Biochemist: The target is an ArsR family transcriptional regulator from Heliorestis: MKDQELLQILRAVADESRLKILRTLEKRELCNCEITDVFSLRQSTVSHHLKILAEAHLITVRKEGKWNYYQLNHSTLEQLGPSLLQYVSAQIEEKPLCTREC

The starting binder is this minibinder: SMVIEVFRSMGLDELADEIADLLEEEFPDDALDIEFEFADMLFDIEEEKGGEATEEEEEAAIRAFLRLLAEKLKERREEG

Modelled complex:
């Protein structure tokens, strides 16, 4: 996973409403109006959150006629934890900090 | 779809159905992104004021959206 992709995902999950949406989608597929009803949010706010989650590849969309059905993208979520740990564990060249000149 | 819901809330049910059919027929790969563009128009308004868009603001958003669709249709026909 590229660093920019990791950052995009981290920004997308850094919101209470988006985390709750992801948790609900883990249980079953939902359409926009079902999400609006569950969270008592304005439709524009729900669509805003769904856009962010879709752009981060955290959800996928199945189009059926006039309806968009959203589901959790398990592949992206499964990669997030390992990718964050790999980023944090990346080698950093150590410099000698203690020298005779100090 | 948020496009359908807003259009119907303003009594534009037949137009909502026509727009839904247009998006599927002319922009099958881009329909979701186009719907998100409309949602962003209203989201920006509602976030800035901290409340629901007025009927006048919804009408303005609908007009802006229809202009966007007309321009996309013009571009599509010129590509053929």
């Amino acid at each position: 996973m590229k660093d920019q992709e990791l950052l995009q995902i981290l920004r997308a999950v850094a919101d209470e409403s988006r985390l709750k949406i992801l948790r609900t989608l883990e249980k079953r597929e939902l359409c926009n109006c079902e999400i609006t009803d569950v969270f008592s949010l304005r439709q524009s706010t729900v669509s805003h959150h769904l856009k962010i989650l879709a752009e981060a590849h955290l959800i996928t969309v199945r189009k059926e006629g006039k309806w968009n059905y959203y589901q959790l993208n398990h592949s992206t979520l499964e990669q997030l934890g390992p990718s964050l740990l790999q980023y944090v564990s990346a080698q950093i060249e150590e410099k000698p900090l203690c020298t005779r000149e100090c | 779809s948020m496009v359908i819901e807003v259009f119907r809330s303003m009594g534009l049910d037949e137009l909502a159905d026509e727009i839904a059919d247009l998006l599927e027929e002319e922009f099958p790969d881009d329909a979701l992104d186009i719907e998100f563009e409309f949602a962003d128009m209203l989201f920006d308004i509602e976030e800035e004021k901290g409340g629901e868009a007025t009927e006048e603001e919804e009408e303005a958003a609908i007009r802006a959206f229809l202009r966007l669709l007309a321009e996309k249709l013009k571009e599509r026909r010129e590509e053929g």

Structural biologist: All the structures and binding effects we discuss are computed, not measured.

Biochemist: Does mutating the binder's aspartate 40 to glutamate raise, lower or preserve predicted binding?

Structural biologist: It raises it. Asp40, on the binder's third helix, forms a salt bridge with the target's Lys51. Glu40 instead packs against Lys51 and hydrogen-bonds to the target's His48, probably because its extra methylene brings the histidine within reach. This variant becomes the reference for further mutations.

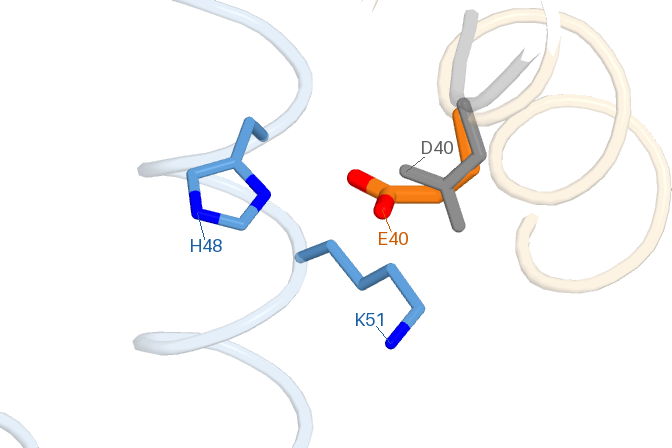
Aspartate 40 to glutamate beside His48 and Lys51, with the old side chain gray, the new one orange and target residues blue. Throughout, dashed lines are the polar contacts of just the one model drawn; the text follows the consensus of the predictions, so the two can differ.

Biochemist: What do alanine 20 to methionine and phenylalanine 43 to tyrosine do to affinity?

Structural biologist: They raise it in the prediction, so both carry forward. Either residue at 20, in the second helix, only grazes the target's Lys66. Either ring at 43, in the third, lies against the target's Ser44, Thr45 and His48. The binder's Glu52 also loses contact with the target's Arg42, so the contacts don't explain the gain.

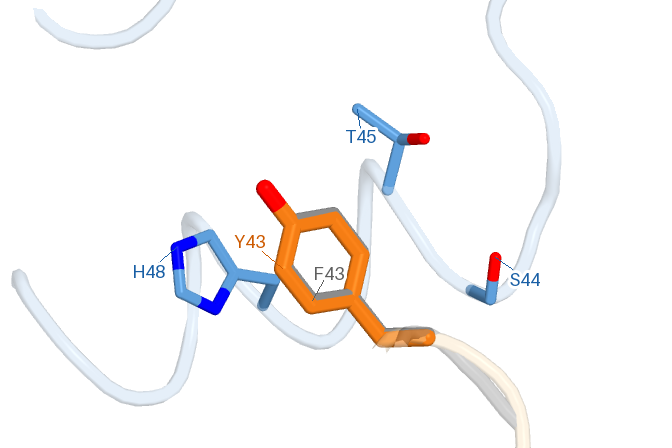
Phenylalanine 43 to tyrosine, with the target's Ser44, Thr45 and His48.

Biochemist: Is binding impaired by alanine 31 to glycine?

Structural biologist: No, predicted binding is preserved. Neither residue at this third-helix position touches the target consistently, so the methyl group seems dispensable. The reference stays.

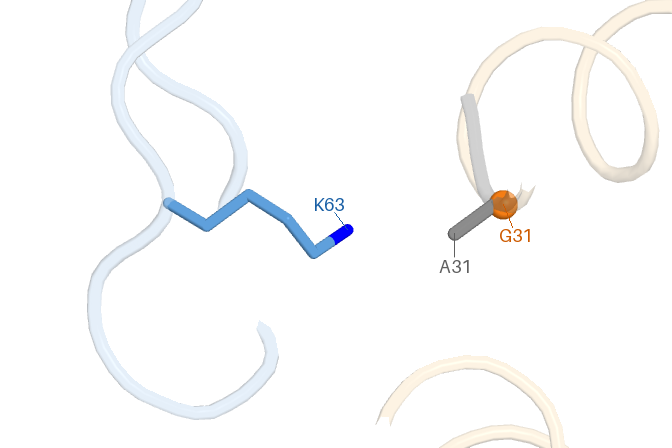
Alanine 31 to glycine, with the target's Lys63.

Biochemist: Up, down or flat: binding after reverting tyrosine 43 to phenylalanine?

Structural biologist: Flat, as computed. Phenylalanine covers the same target residues, Ser44, Thr45 and His48, suggesting that the hydroxyl adds little to what the ring provides. The reference keeps Tyr43.

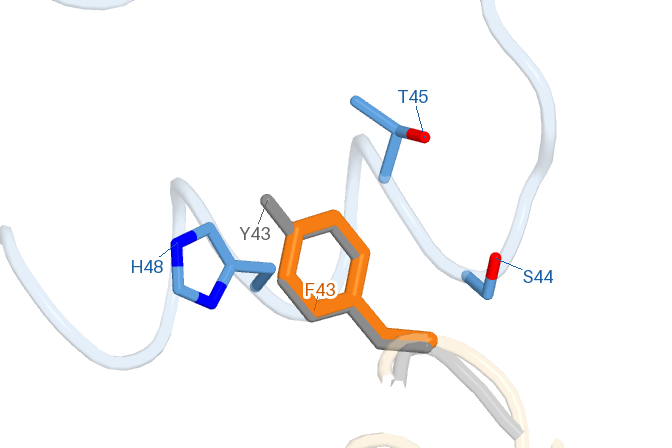
Tyrosine 43 to phenylalanine, with the target's Ser44, Thr45 and His48.

Biochemist: With alanine 39 to serine, glutamate 40 to lysine and leucine 42 to phenylalanine, does the variant retain, exceed or fall short of the reference's binding?

Structural biologist: It is predicted to fall far short. Ser39 gains a hydrogen bond to the target's Ser47, and Phe42, like leucine, only brushes the target's Ser44. Lys40, however, loses the target's His48 and scarcely reaches its Lys51. Putting a positive charge near that lysine is a plausible cause, though it isn't isolated here.

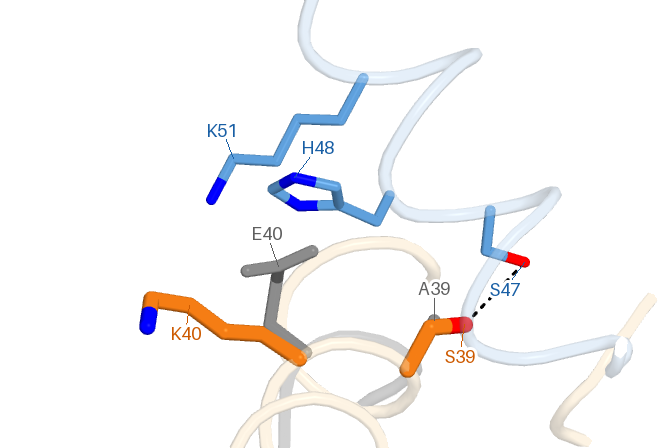
Glutamate 40 to lysine and alanine 39 to serine, with the target's Ser47, His48 and Lys51.

Biochemist: True or false: with glutamate 5 to glutamine and leucine 42 to asparagine, the binder no longer binds as well as the reference.

Structural biologist: True, it is expected to bind less well. Position 5, in the first helix, still rests on the target's Gln43, and position 42 remains marginal to the target's Ser44. These contacts offer no explanation, although asparagine generally supports a helix less well than leucine.

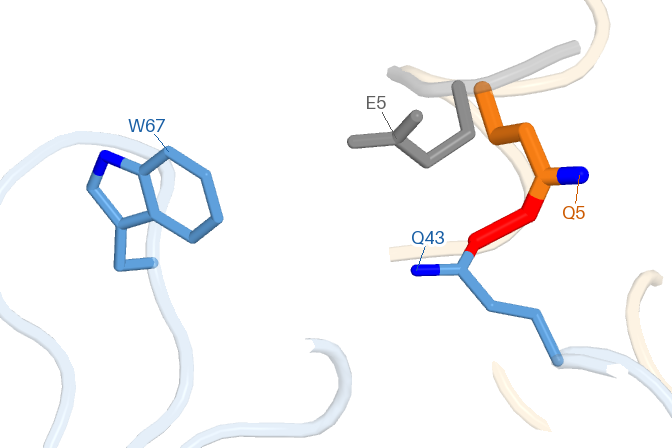
Glutamate 5 to glutamine, with the target's Gln43 and Trp67.

Biochemist: Do serine 1 to tyrosine, tyrosine 43 to glutamate and glutamate 46 to glutamine raise, lower or preserve binding?

Structural biologist: They lower predicted binding sharply, and no reliable complex emerges. Ser1 has no stable contact to lose. But Tyr43 supplies a packing ring, and Glu46, further along the third helix, makes a salt bridge with the target's Arg42 and a hydrogen bond to its Ser44. Removing the ring, the charge or both could be responsible.

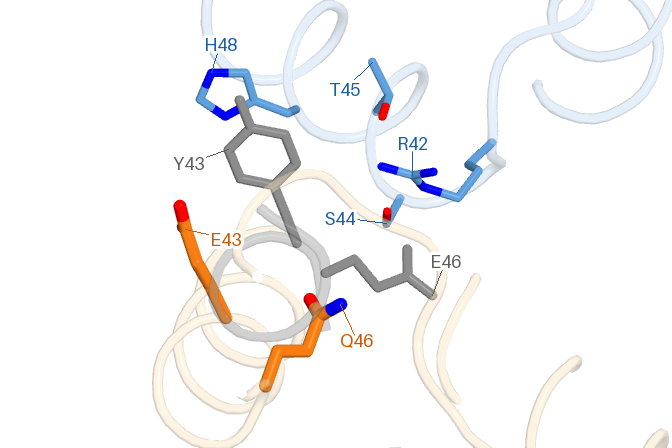
Tyrosine 43 to glutamate and glutamate 46 to glutamine, overlaid on the reference pose beside the target's Arg42, Ser44, Thr45 and His48.

Biochemist: How does affinity respond to methionine 2 to threonine, leucine 32 to phenylalanine and glutamate 46 to isoleucine?

Structural biologist: The computed affinity drops steeply, and the binder's placement is uncertain. In the reference, Met2 lies against the target's Gln43 and Ser44, and Leu32 against Val61 on a target strand. Threonine is shorter, phenylalanine bulkier, and isoleucine cannot form a salt bridge with the target's Arg42. Any of these might contribute.

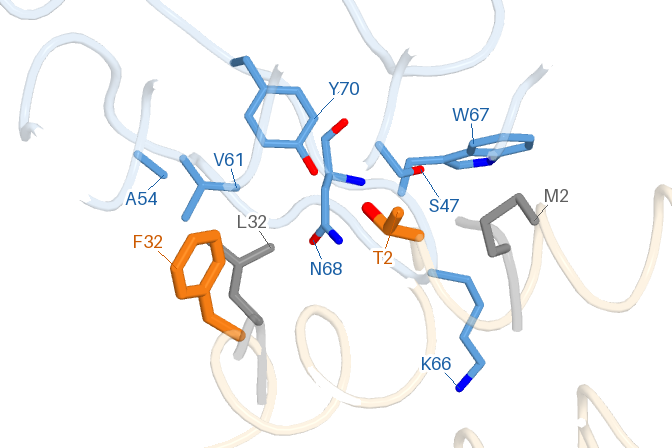
Leucine 32 to phenylalanine and methionine 2 to threonine, overlaid on the reference pose near target residues including Ser47, Val61 and Tyr70.

Biochemist: Is binding impaired by glutamate 5 to asparagine, leucine 32 to isoleucine and alanine 39 to glycine?

Structural biologist: Not at all; it's predicted to be enhanced. Asn5 adds a hydrogen bond to the target's Gln43, and Ile32 reaches the target's Lys63 as well as Val61. Gly39, like alanine, only skims the target's Ser44 and Ser47. Elsewhere, the binder's Met2 picks up that Ser47, and its Phe36 the target's Ala54. This suggests a closer fit, though no single mutation can take the credit. This is the new reference.

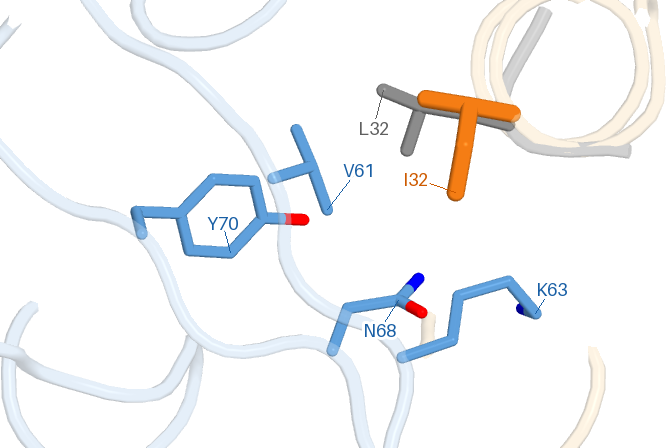
Leucine 32 to isoleucine, with the target's Val61, Lys63, Asn68 and Tyr70.

Biochemist: Up, down or flat: binding after leucine 22 to isoleucine and leucine 68 to methionine?

Structural biologist: Flat, in the model. These second- and fourth-helix positions have no lasting target contact before or after, and both remain hydrophobic. Neither mutation is kept.

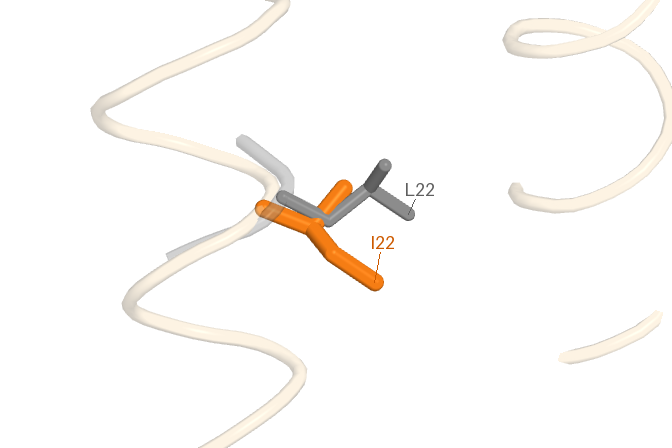
Leucine 22 to isoleucine, with no target residue near enough to draw.

Biochemist: How does a variant with asparagine 5 to glutamate, glutamate 40 to aspartate and glutamate 46 to isoleucine compare with the reference?

Structural biologist: Its predicted binding falls far short, with no dependable pose. Positions 5 and 40 revert to residues that lacked the hydrogen bonds to the target's Gln43 and His48. The starting binder docks with both, however, so suspicion falls on Ile46, which cannot pair with the target's Arg42.

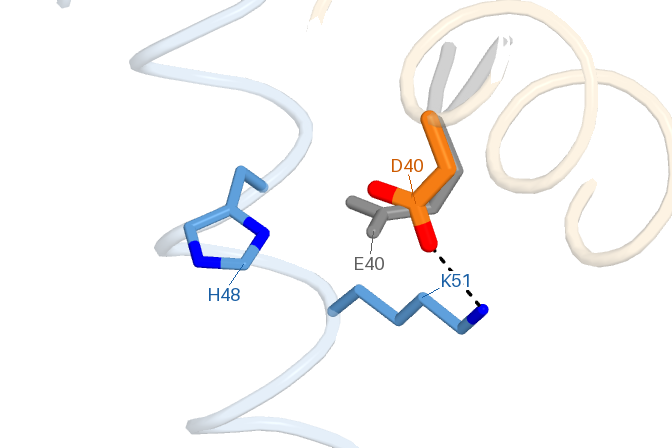
Glutamate 40 to aspartate, with the target's His48 and Lys51.

Biochemist: True or false: methionine 2 to arginine, glutamate 35 to aspartate and glutamate 40 to phenylalanine weaken binding.

Structural biologist: True, the modelled binding is much weaker and the arrangement unresolved. The reference's Glu35 forms a salt bridge with the target's Lys63 and a hydrogen bond to its Asn68, which aspartate may be too short to maintain. Phe40 cannot hydrogen-bond to the target's His48 as glutamate does, and Arg2 puts a charge where methionine packs. Their effects can't be separated.

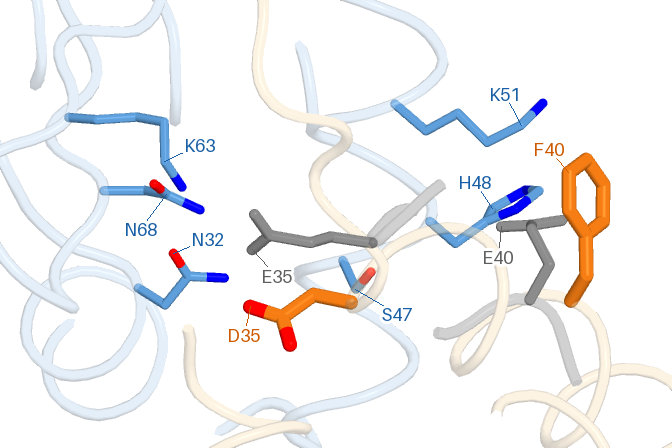
Glutamate 40 to phenylalanine and glutamate 35 to aspartate, overlaid on the reference pose near target residues including His48, Lys51, Lys63 and Asn68.

Biochemist: Do leucine 42 to valine and isoleucine 45 to valine raise, lower or preserve binding?

Structural biologist: They preserve predicted binding. Val42 sits against the target's Ser44, which leucine only grazes, while position 45 stays out of regular contact. That extra packing apparently counts for little, and the reference stands.

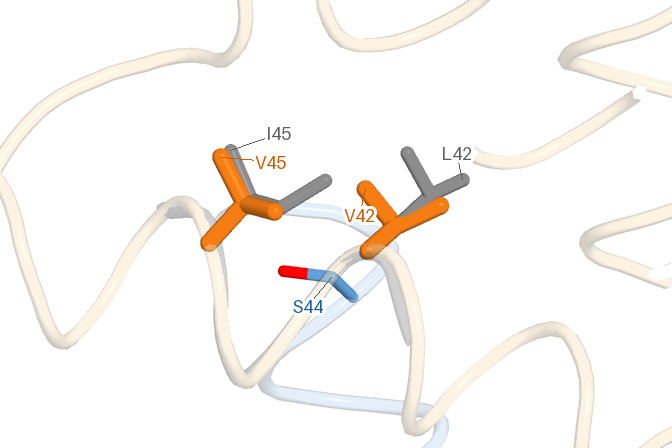
Leucine 42 to valine and isoleucine 45 to valine, with the target's Ser44.

Biochemist: What do isoleucine 4 to proline, tyrosine 43 to arginine and glutamate 47 to arginine do to affinity?

Structural biologist: They greatly lower the expected affinity, leaving no trustworthy pose. Ile4 packs against the target's Lys66, and proline could distort the first helix. Arg43 gives up the aromatic ring. Glu47 forms a salt bridge with the target's Arg42, which another arginine would probably repel.

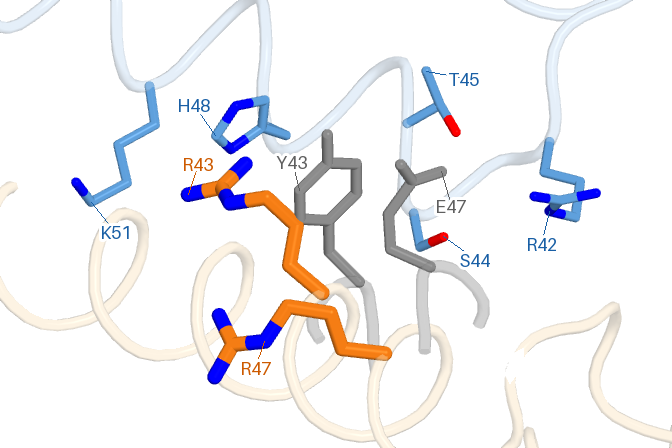
Tyrosine 43 and glutamate 47 each mutated to arginine, overlaid on the reference pose near the target's Arg42, Ser44, Thr45, His48 and Lys51.

Biochemist: Is binding impaired by glutamate 56 to alanine?

Structural biologist: No, the prediction holds steady. Neither side chain at this fourth-helix position engages the target consistently, so the charge seems unimportant. The reference is unchanged.

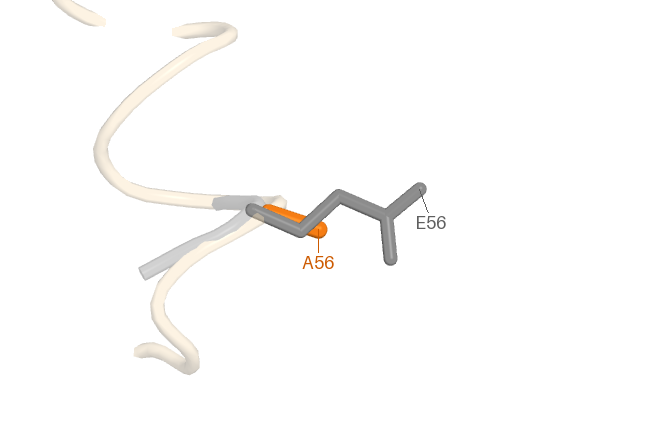
Glutamate 56 to alanine, with no target residue within drawing range.

Biochemist: Up, down or flat: binding after methionine 20 to tyrosine, glutamate 35 to valine and tyrosine 43 to glutamine?

Structural biologist: Far down, as predicted, and the binder docks differently. Position 20 loses its faint contact with the target's Lys63. Val35 leaves the target's Lys63 and Asn68 for its Val13, and Gln43 leaves the patch around the target's His48 for its Glu16. Without the carboxylate and the ring, the original site may no longer be favored.

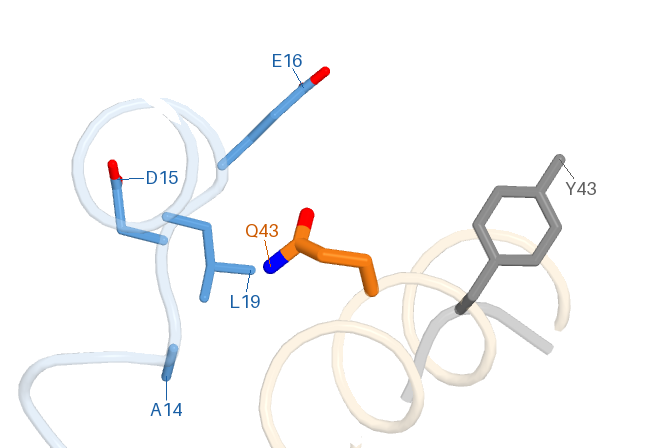
Tyrosine 43 to glutamine, with the old binder laid onto the new pose beside the target's Ala14, Asp15, Glu16 and Leu19.

Biochemist: With isoleucine 32 to leucine and glutamate 40 to aspartate, does the variant retain, exceed or fall short of the reference's binding?

Structural biologist: It falls short in the prediction. Leu32 keeps the target's Val61 but loses Lys63. Asp40 regains the salt bridge with the target's Lys51 but loses His48, and the binder's Glu46 stops packing against the target's Arg42. As before, that salt bridge seems a poor trade for the histidine contact, although Leu32 may share the blame.

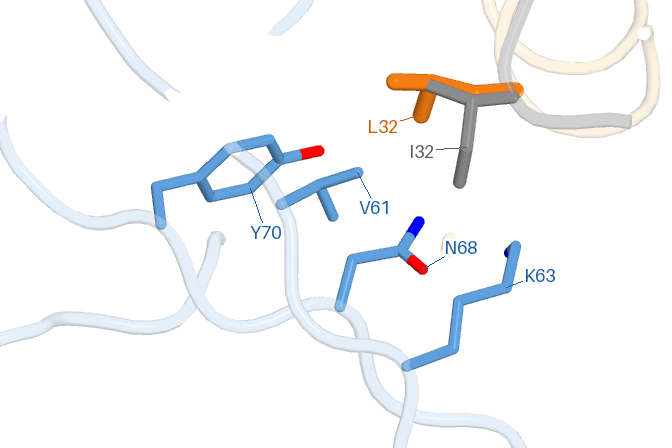
Isoleucine 32 to leucine, with the target's Val61, Lys63, Asn68 and Tyr70.

Biochemist: True or false: with glycine 39 to histidine, tyrosine 43 to histidine and glutamate 46 to threonine, the binder falls behind the reference.

Structural biologist: True, its computed binding is far weaker, with no well-defined complex. His39 may crowd the target's Ser44 and Ser47, His43 offers a smaller, more polar ring, and Thr46 lacks the charge that pairs with the target's Arg42.

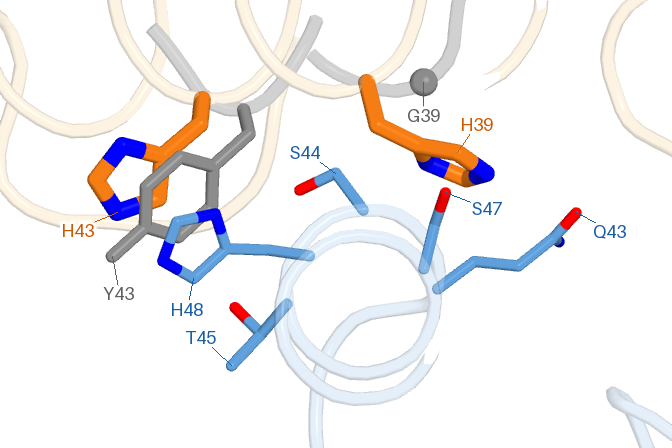
Tyrosine 43 and glycine 39 each mutated to histidine, overlaid on the reference pose near the target's Gln43, Ser44, Thr45, Ser47 and His48.

Biochemist: Do methionine 2 to leucine, arginine 8 to aspartate and aspartate 17 to glycine raise, lower or preserve binding?

Structural biologist: They preserve it, according to the model. Leu2 keeps the target's Gln43 but loses Ser44 and Ser47. Asp8 removes a positive charge near the target's Lys66, while Gly17 gives up a salt bridge to that lysine. The effects may be small or may cancel. The reference stays.

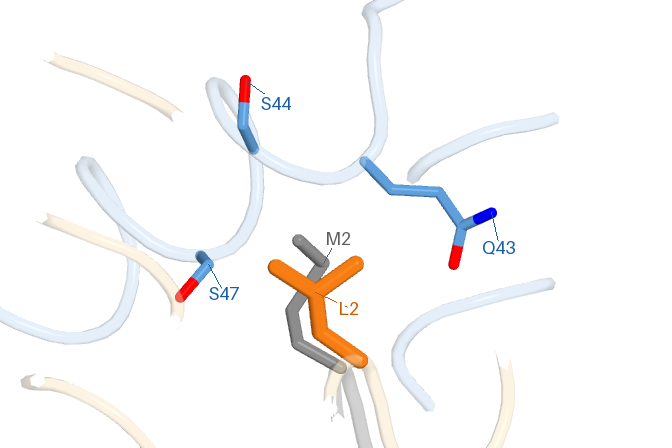
Methionine 2 to leucine, with the target's Gln43, Ser44 and Ser47.

Biochemist: Which design comes out best overall?

Structural biologist: The current reference, carrying Asn5, Met20, Ile32, Gly39, Glu40 and Tyr43. It has a confidently modelled interface and is predicted to bind far better than the starting binder. Its sequence is: SMVINVFRSMGLDELADEIMDLLEEEFPDDAIDIEFEFGEMLYDIEEEKGGEATEEEEEAAIRAFLRLLAEKLKERREEG

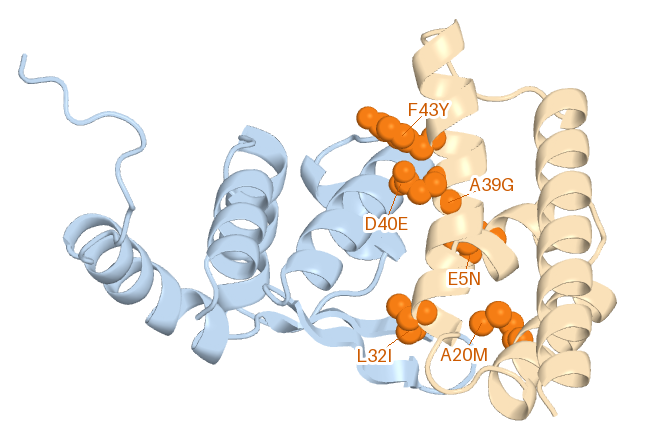
The final complex, with the target pale blue, the binder pale orange and side chains that differ from the start as orange spheres.

Biochemist: What does this target want from a binder?

Structural biologist: The predictions favor a third helix that combines hydrophobic packing with well-placed acids. The binder's Ile32 meets the target's Val61 and Lys63, and its Phe36 covers Leu50, Lys51 and Ala54. At binder position 43, either phenylalanine or tyrosine suits the target's Ser44, Thr45 and His48.

The best-supported single choice is glutamate at 40, apparently long enough to reach the target's His48. The binder's Glu35 pairs with the target's Lys63 and Asn68, and its Glu46 and Glu47 with the target's Arg42. On the first helix, methionine or leucine at 2 and asparagine at 5 meet the target's Gln43, while Ile4 rests on its Lys66.

The predictions disfavor replacing Glu35 or Glu46, putting a polar or charged substitute in place of the ring at 43, adding bulk at 39, or placing positive charge at 40 or 47. Those warnings all come from combined mutations, so each remains an inference. Modest changes away from the interface make little predicted difference.